Substitutions in a nanobody designed against a YdhG-like protein

The target is a bacterial YdhG-like domain-containing protein: MLEYLEKLPEKERIALDKLRSQVQSLVPMAEEGLSRGVPFYYYLGKRVVGFRSSKKHLSFFIMDGRVLKDFSDKLETFDHSSTVLRFTADKPLPEALIAQLVRARISEIDHQLTKKT

The starting nanobody, numbered sequentially rather than by an antibody scheme: EVQLVESGGGLVQPGGSLRLSCAASGFTFSKYVMSWVRQAPGKGLEWVAVIFAVLGNTDYVDSVKGRFTISRDNAKKSLYLQMNSLRAEDTAVYYCARVKYKRGDYGDRTIDVRGQGTLVTVSS

Predicted complex (target, then binder):
């Protein structure tokens, strides 16, 4: 994670590092890793969220489950798909929205794992 | 040294209640999924209840839903099981368990630490 961030231009690095810090606060036991070269957080062996800096935007990924699809009404004013929420360093994602999305994804993981007893 | 110590078991009549406690030590309790499992005489281990670490989501085996409540107190490093409306089939040794998941394991959970257990006997 740190190696990925330190290679970025300053504005993008600061924006993603802020997002990283918020995710770490929300999920203190989350493990950092790479999924196909993209930084991801893992909770109980499952992908939670990932980040990427691209030439024209920053990406906040929730690649698994249904969180971004289920939140589509709340995301109407955002550039999004069923798996990614796009933003820029100058227009960061609202902190409250990030918290809602991460907690919804954690709840999905908890539910999925209850069915494996 | 990681330890889980159960208490609160005993003899109770059908329809009665018990509250089990588990004291944890030697690890960061708040970071782990915790569970109660039980073993009835002559039977294998049965998963009873689970409580997840971040949101406190819970789940139960169907036979105890509505009667048992798992809870945790992270400040006291303690896990609890409130058992109401007890039945004869609830008779078992109850174990407090720390649950482990590995990255890439699809739904495979393991019990990596459990205590010595506390006996619950439900009999007239």
């Amino acid at each position: 994670m740190l190696e990925y961030l330190e290679k970025l231009p300053e504005k993008e690095r600061i924006a993603l590092d802020k997002l990283r810090s918020q995710v770490q606060s929300l999920v203190p036991m989350a493990e950092e890793g790479l999924s196909r070269g993209v930084p991801f957080y893992y909770y109980l062996g499952k992908r939670v969220v990932g980040f990427r800096s691209s030439k024209k935007h920053l990406s906040f990924f929730i690649m698994d489950g249904r969180v971004l699809k289920d939140f589509s009404d709340k995301l109407e004013t955002f550039d999004h798909s069923s798996t990614v929420l796009r933003f820029t360093a100058d227009k960061p994602l609202p902190e409250a929205l990030i918290a809602q999305l991460v907690r919804a994804r954690i709840s999905e993981i908890d539910h999925q794992l209850t069915k494996k007893t | 040294e990681v330890q889980l110590v159960e208490s609160g078991g005993g003899l109770v009549q059908p329809g009665g209640s018990l509250r089990l406690s588990c004291a944890a030590s030697g690890f960061t309790f708040s970071k782990y999924v915790m569970s109660w499992v039980r073993q009835a005489p002559g039977k294998g281990l049965e998963w009873v209840a689970v409580i997840f670490a971040v949101l406190g989501n819970t789940d139960y085996v169907d036979s105890v839903k509505g009667r048992f409540t798992i809870s945790r107190d992270n400040a006291k490093k303690s896990l609890y099981l409130q058992m109401n409306s007890l039945r004869a089939e609830d008779t078992a040794v109850y174990y407090c368990a720390r649950v482990k998941y590995k990255r890439g394991d699809y739904g495979d959970r393991t019990i990596d630490v459990r205590g010595q257990g506390t006996l619950v006997t439900v009999s007239s």

All structures and effects on binding described here are computed predictions, not laboratory measurements.

The first candidate changes binder glycine 104 to alanine, in CDR3, and does essentially nothing to predicted binding. The glycine only grazes target Gly45, and the alanine only grazes target Lys46, so the added methyl group seems to find little to rest against. The starting design remains the baseline.

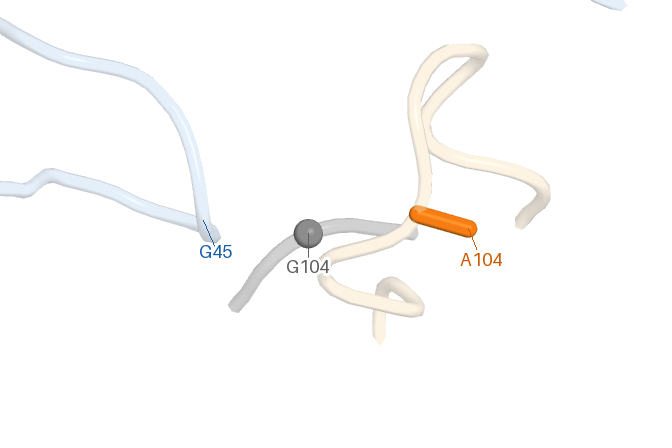
Glycine 104 to alanine near target Gly45, with the old residue in gray, the new side chain in orange and the target in blue. Only one of the repeated predictions is pictured each time, with dashes for its possible hydrogen bonds; only those that persist from model to model count as bonds in the text.

With asparagine 57 to arginine, in CDR2, the binder is predicted to hold the target less tightly. Asn57 lies against target Asp110 and hydrogen-bonds to it. Arginine still touches Asp110, but reaches on to bond with target His111 and Thr114 instead. Although its charge complements the aspartate, the short amide probably fits the spacing better, and Asn57 stays.

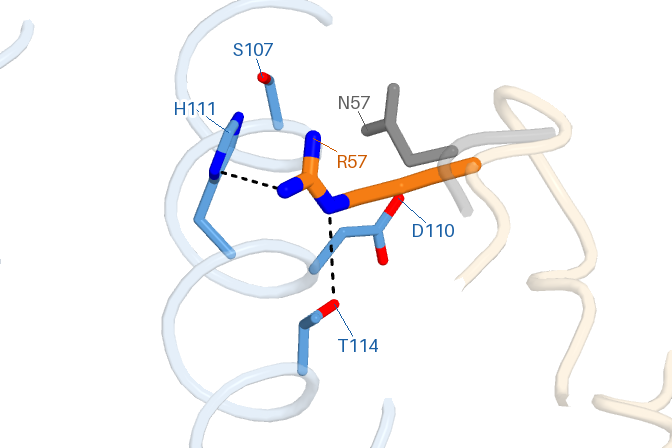
Asparagine 57 to arginine, with target Ser107, Asp110, His111 and Thr114.

Given lysine 31 to arginine, in CDR1, the model expects unaltered binding. Both long, basic side chains rest against target Met29, which offers no obvious partner for either charged tip. The baseline is unchanged.

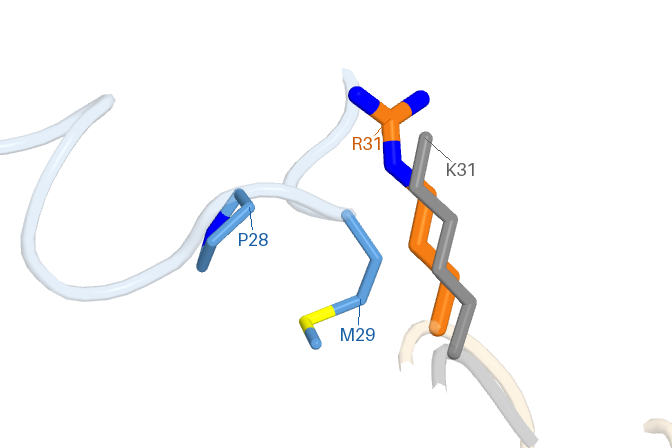
Lysine 31 to arginine, beside target Pro28 and Met29.

Changing phenylalanine 52 to leucine, in CDR2, makes the binder far weaker in the prediction. Phe52 spans target Leu44, Asp110, Leu113 and Thr114, bridging a loop and the end of a helix. The leucine variant cannot be placed reliably on the target, so there are no new contacts to compare. Presumably the smaller, branched side chain cannot cover the same surface as the flat ring, and Phe52 is kept.

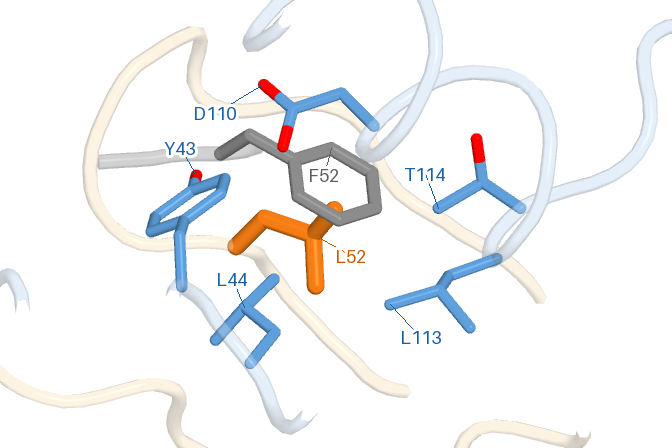
Phenylalanine 52 to leucine, among target Tyr43, Leu44, Asp110, Leu113 and Thr114.

Relative to the baseline, lysine 102 to serine has almost no effect on modelled binding. This CDR3 lysine brushes target Gly45, while serine brushes Leu44 and Gly45. Neither length nor charge appears to matter much here, and the substitution is not carried forward.

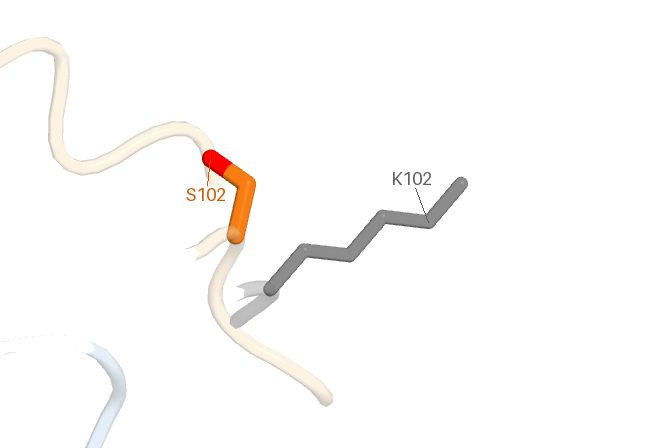
Lysine 102 to serine, with no target residue close enough to be drawn.

After tyrosine 106 to proline, also in CDR3, the nanobody is expected to bind about as tightly as the baseline. The tyrosine makes only glancing contact with target Lys46 and Lys116, so its ring probably contributes little. Proline settles against Lys46 without a net gain, and Tyr106 stays.

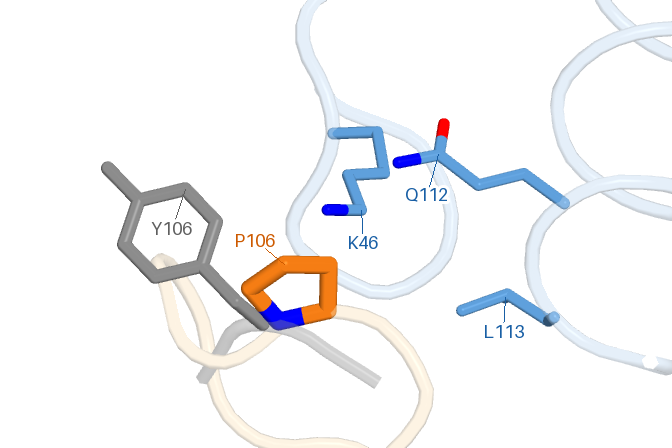
Tyrosine 106 to proline, with target Lys46, Gln112 and Leu113.

Given lysine 31 to asparagine in CDR1 together with glycine 107 to asparagine in CDR3, the model expects improved binding. Position 31 keeps its contact with target Met29. Gly107 only skims target Lys46, Leu113 and Lys116, whereas Asn107 sits against Leu113. Filling that space is a plausible explanation, but the substitutions arrive together and neither can be credited alone. Both enter the new baseline.

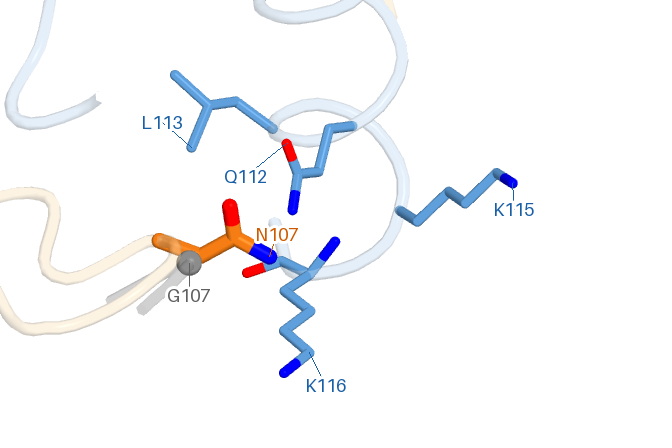
Glycine 107 to asparagine, with target Gln112, Leu113, Lys115 and Lys116.

Changing arginine 109 to glutamine, in CDR3, makes the nanobody a stronger predicted binder. Arg109 touches target Thr117 in the starting design, but it has no persistent target contact in the current baseline, and neither does the glutamine. The contacts therefore do not explain the gain. Removing a positive charge near the target's lysine-rich tail might help, though that is conjecture. Gln109 joins the baseline.

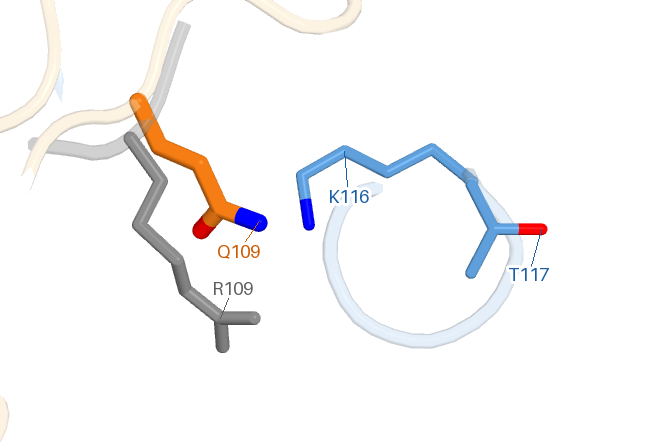
Arginine 109 to glutamine, with target Lys116 and Thr117.

The effect of alanine 53 to proline, in CDR2, is to improve computed binding. Ala53 scarcely reaches target Met29 and Tyr43. Proline nestles against both and makes a backbone hydrogen bond to Tyr43, while neighbouring binder Val54 gives up its own contact with that tyrosine. The nonpolar ring suits these partners and may also steady the loop. Pro53 is carried forward.

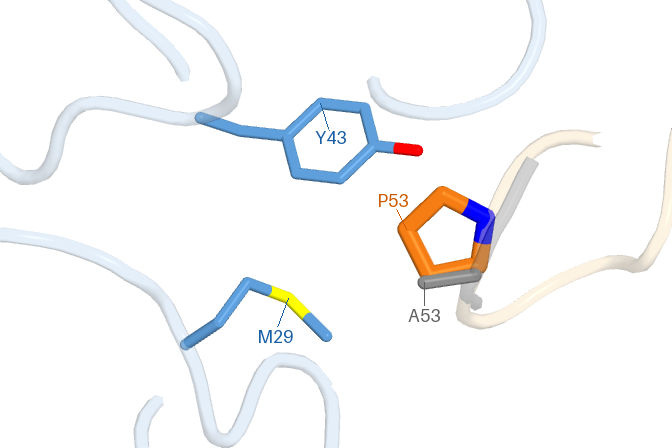
Alanine 53 to proline, beside target Met29 and Tyr43.

With phenylalanine 52 to tryptophan and aspartate 59 to glutamine, both in CDR2, the binder is predicted to bind far less tightly. Tryptophan keeps target Asp110, Leu113 and Thr114 but loses Leu44, while position 59 still meets target Thr114. Over in CDR3, the hydrogen bond from the Gly104 backbone to target Lys46 disappears, as does that from Asn107 to the backbone of target Gln112. The larger ring may shift how the nanobody sits, although a role for Gln59 cannot be excluded. Neither is kept.

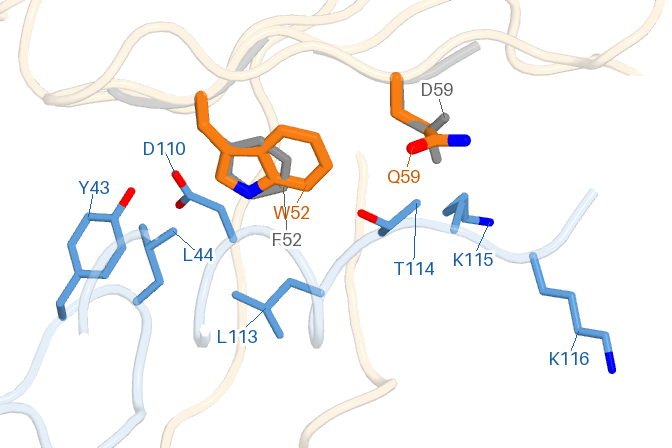
Phenylalanine 52 to tryptophan and aspartate 59 to glutamine, with target Tyr43, Leu44, Asp110 and Leu113 through Lys116.

For tyrosine 106 to asparagine, the model expects much the same binding. In the current baseline, Tyr106 hydrogen-bonds through its backbone to target Lys46, whereas asparagine only grazes that lysine. Both the ring and this particular bond seem dispensable, but with nothing gained the baseline stands.

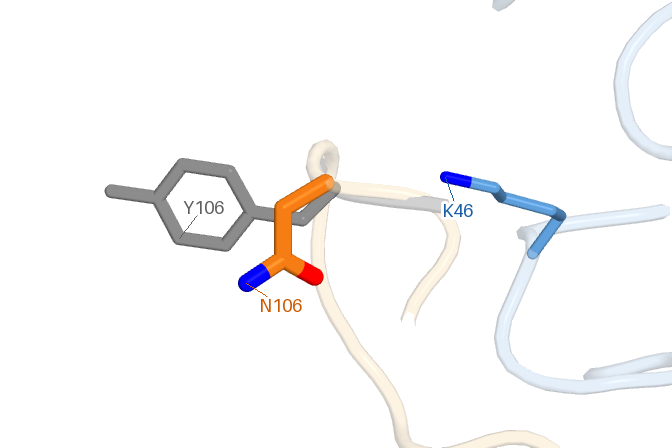
Tyrosine 106 to asparagine, near target Lys46.

Changing glutamine 109 to proline leaves the binder neither stronger nor weaker in the prediction. Neither residue engages the target consistently. Binder Asn107 loses its hydrogen bond to the backbone of target Gln112, apparently at little cost. The baseline keeps Gln109.

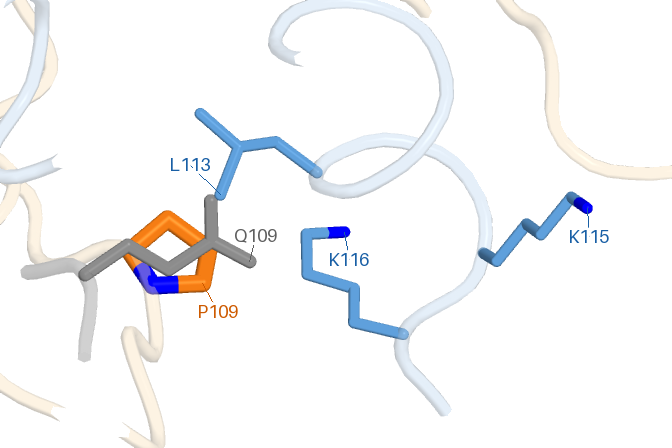
Glutamine 109 to proline, with target Leu113, Lys115 and Lys116.

Relative to the baseline, phenylalanine 52 to isoleucine greatly reduces predicted binding. In place of the ring's contacts with target Leu44, Asp110, Leu113 and Thr114, the model finds no trustworthy arrangement of the complex. As with leucine, hydrophobicity alone seems insufficient, which points to the ring's size and shape. Phe52 stays.

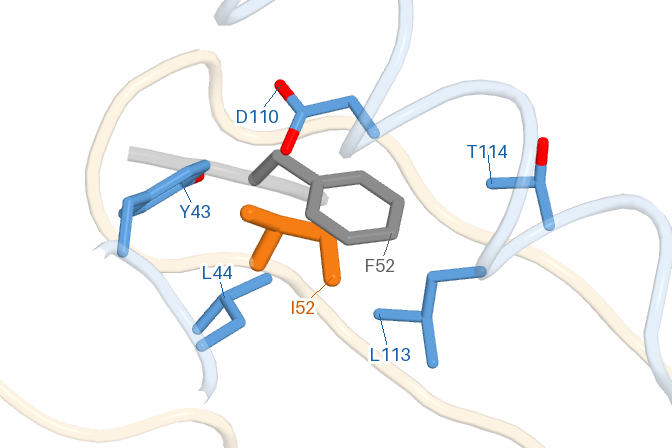
Phenylalanine 52 to isoleucine, among target Tyr43, Leu44, Asp110, Leu113 and Thr114.

After serine 30 to glutamate, in CDR1, the nanobody is expected to bind about as well as before. Either residue has only marginal contact with target Met29, so the new charge probably stays in solvent. The substitution is not adopted.

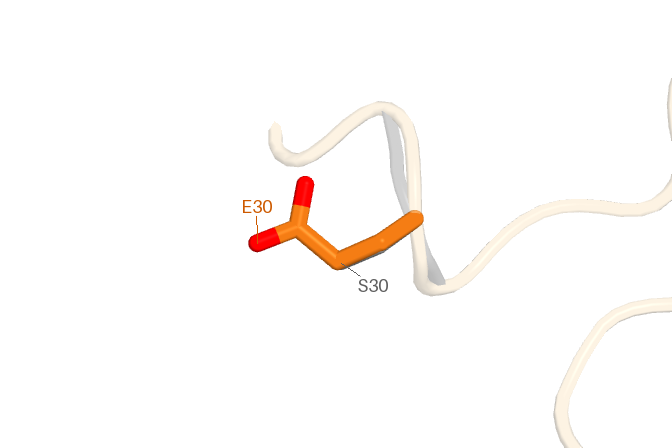
Serine 30 to glutamate, with no target residue near enough to be shown.

Given binder arginine 103 to lysine, in CDR3, the model expects no real change in binding. Arginine lies against target Tyr42 and Gly45, and lysine retains only Tyr42. A long, basic side chain is a good partner for an aromatic ring, and either seems to serve. The baseline retains arginine.

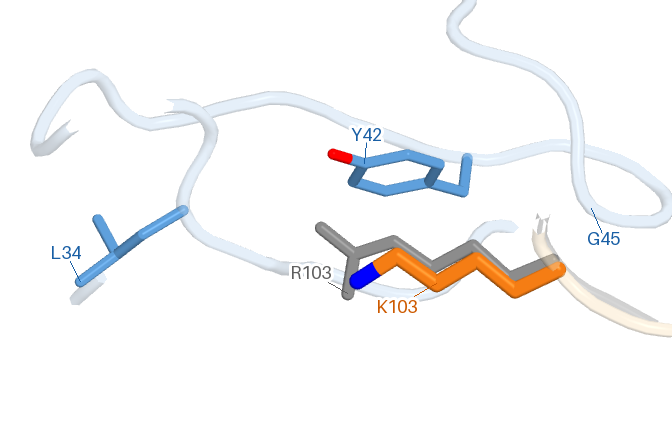
Binder arginine 103 to lysine, with target Leu34, Tyr42 and Gly45.

Changing aspartate 59 to threonine leaves predicted binding strength about where it is. Both residues rest on target Thr114, suggesting that the negative charge is unnecessary. Elsewhere, binder Tyr106 loses its backbone bond to target Lys46, and binder Asn107 loses its bond to target Gln112 and its packing against Leu113. The contacts do not explain why these losses cost so little, and they caution against crediting Asn107 alone for the earlier gain. Asp59 stays.

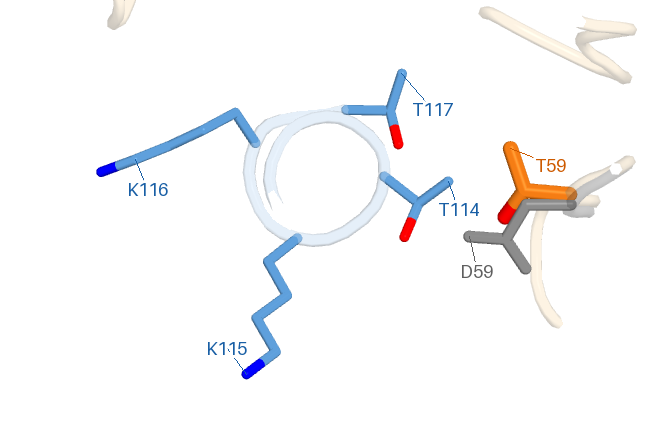
Aspartate 59 to threonine, with target Thr114, Lys115, Lys116 and Thr117.

The best design overall carries lysine 31 to asparagine, alanine 53 to proline, glycine 107 to asparagine and arginine 109 to glutamine. It is predicted to bind far better than the start, and its interface is modelled with confidence.

Its sequence is: EVQLVESGGGLVQPGGSLRLSCAASGFTFSNYVMSWVRQAPGKGLEWVAVIFPVLGNTDYVDSVKGRFTISRDNAKKSLYLQMNSLRAEDTAVYYCARVKYKRGDYNDQTIDVRGQGTLVTVSS

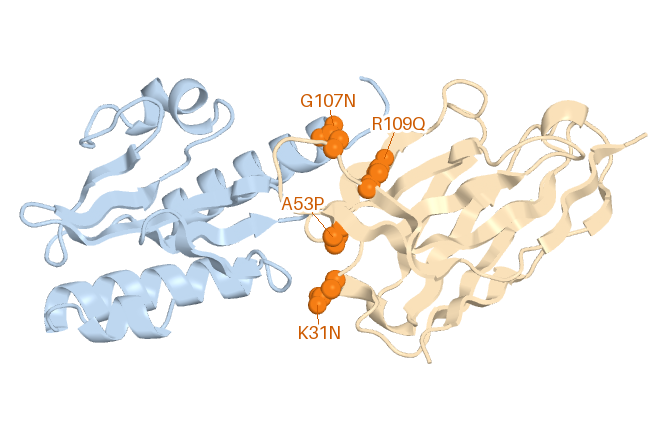
The whole final complex, with the target in pale blue, the binder in pale orange and the side chains that differ from the start as orange spheres.

For this target, the predictions favor a closely fitted, largely nonpolar CDR2. Binder Phe52 bridges target Leu44 and the stretch from Asp110 to Thr114, Pro53 fits against target Met29 and Tyr43, and the short amide of Asn57 bonds to target Asp110. Binder Val54 and Leu55 extend the packing around target Ile106, and binder Val33 and Tyr101 meet target Leu44, though none of those positions is varied here.

Around that core, the predictions favor asparagines at binder positions 31 and 107, supported only as a pair, and an uncharged residue over arginine at 109. Arginine or lysine at binder position 103 suits target Tyr42. Binder residues 104 to 106 engage target Lys46 through their backbone, which may be why the side chains tried there make little difference. Binder positions 30, 59 and 102 also tolerate the single substitutions tried. The changes to avoid are arginine at 57, leucine or isoleucine at 52, and tryptophan at 52 combined with glutamine at 59.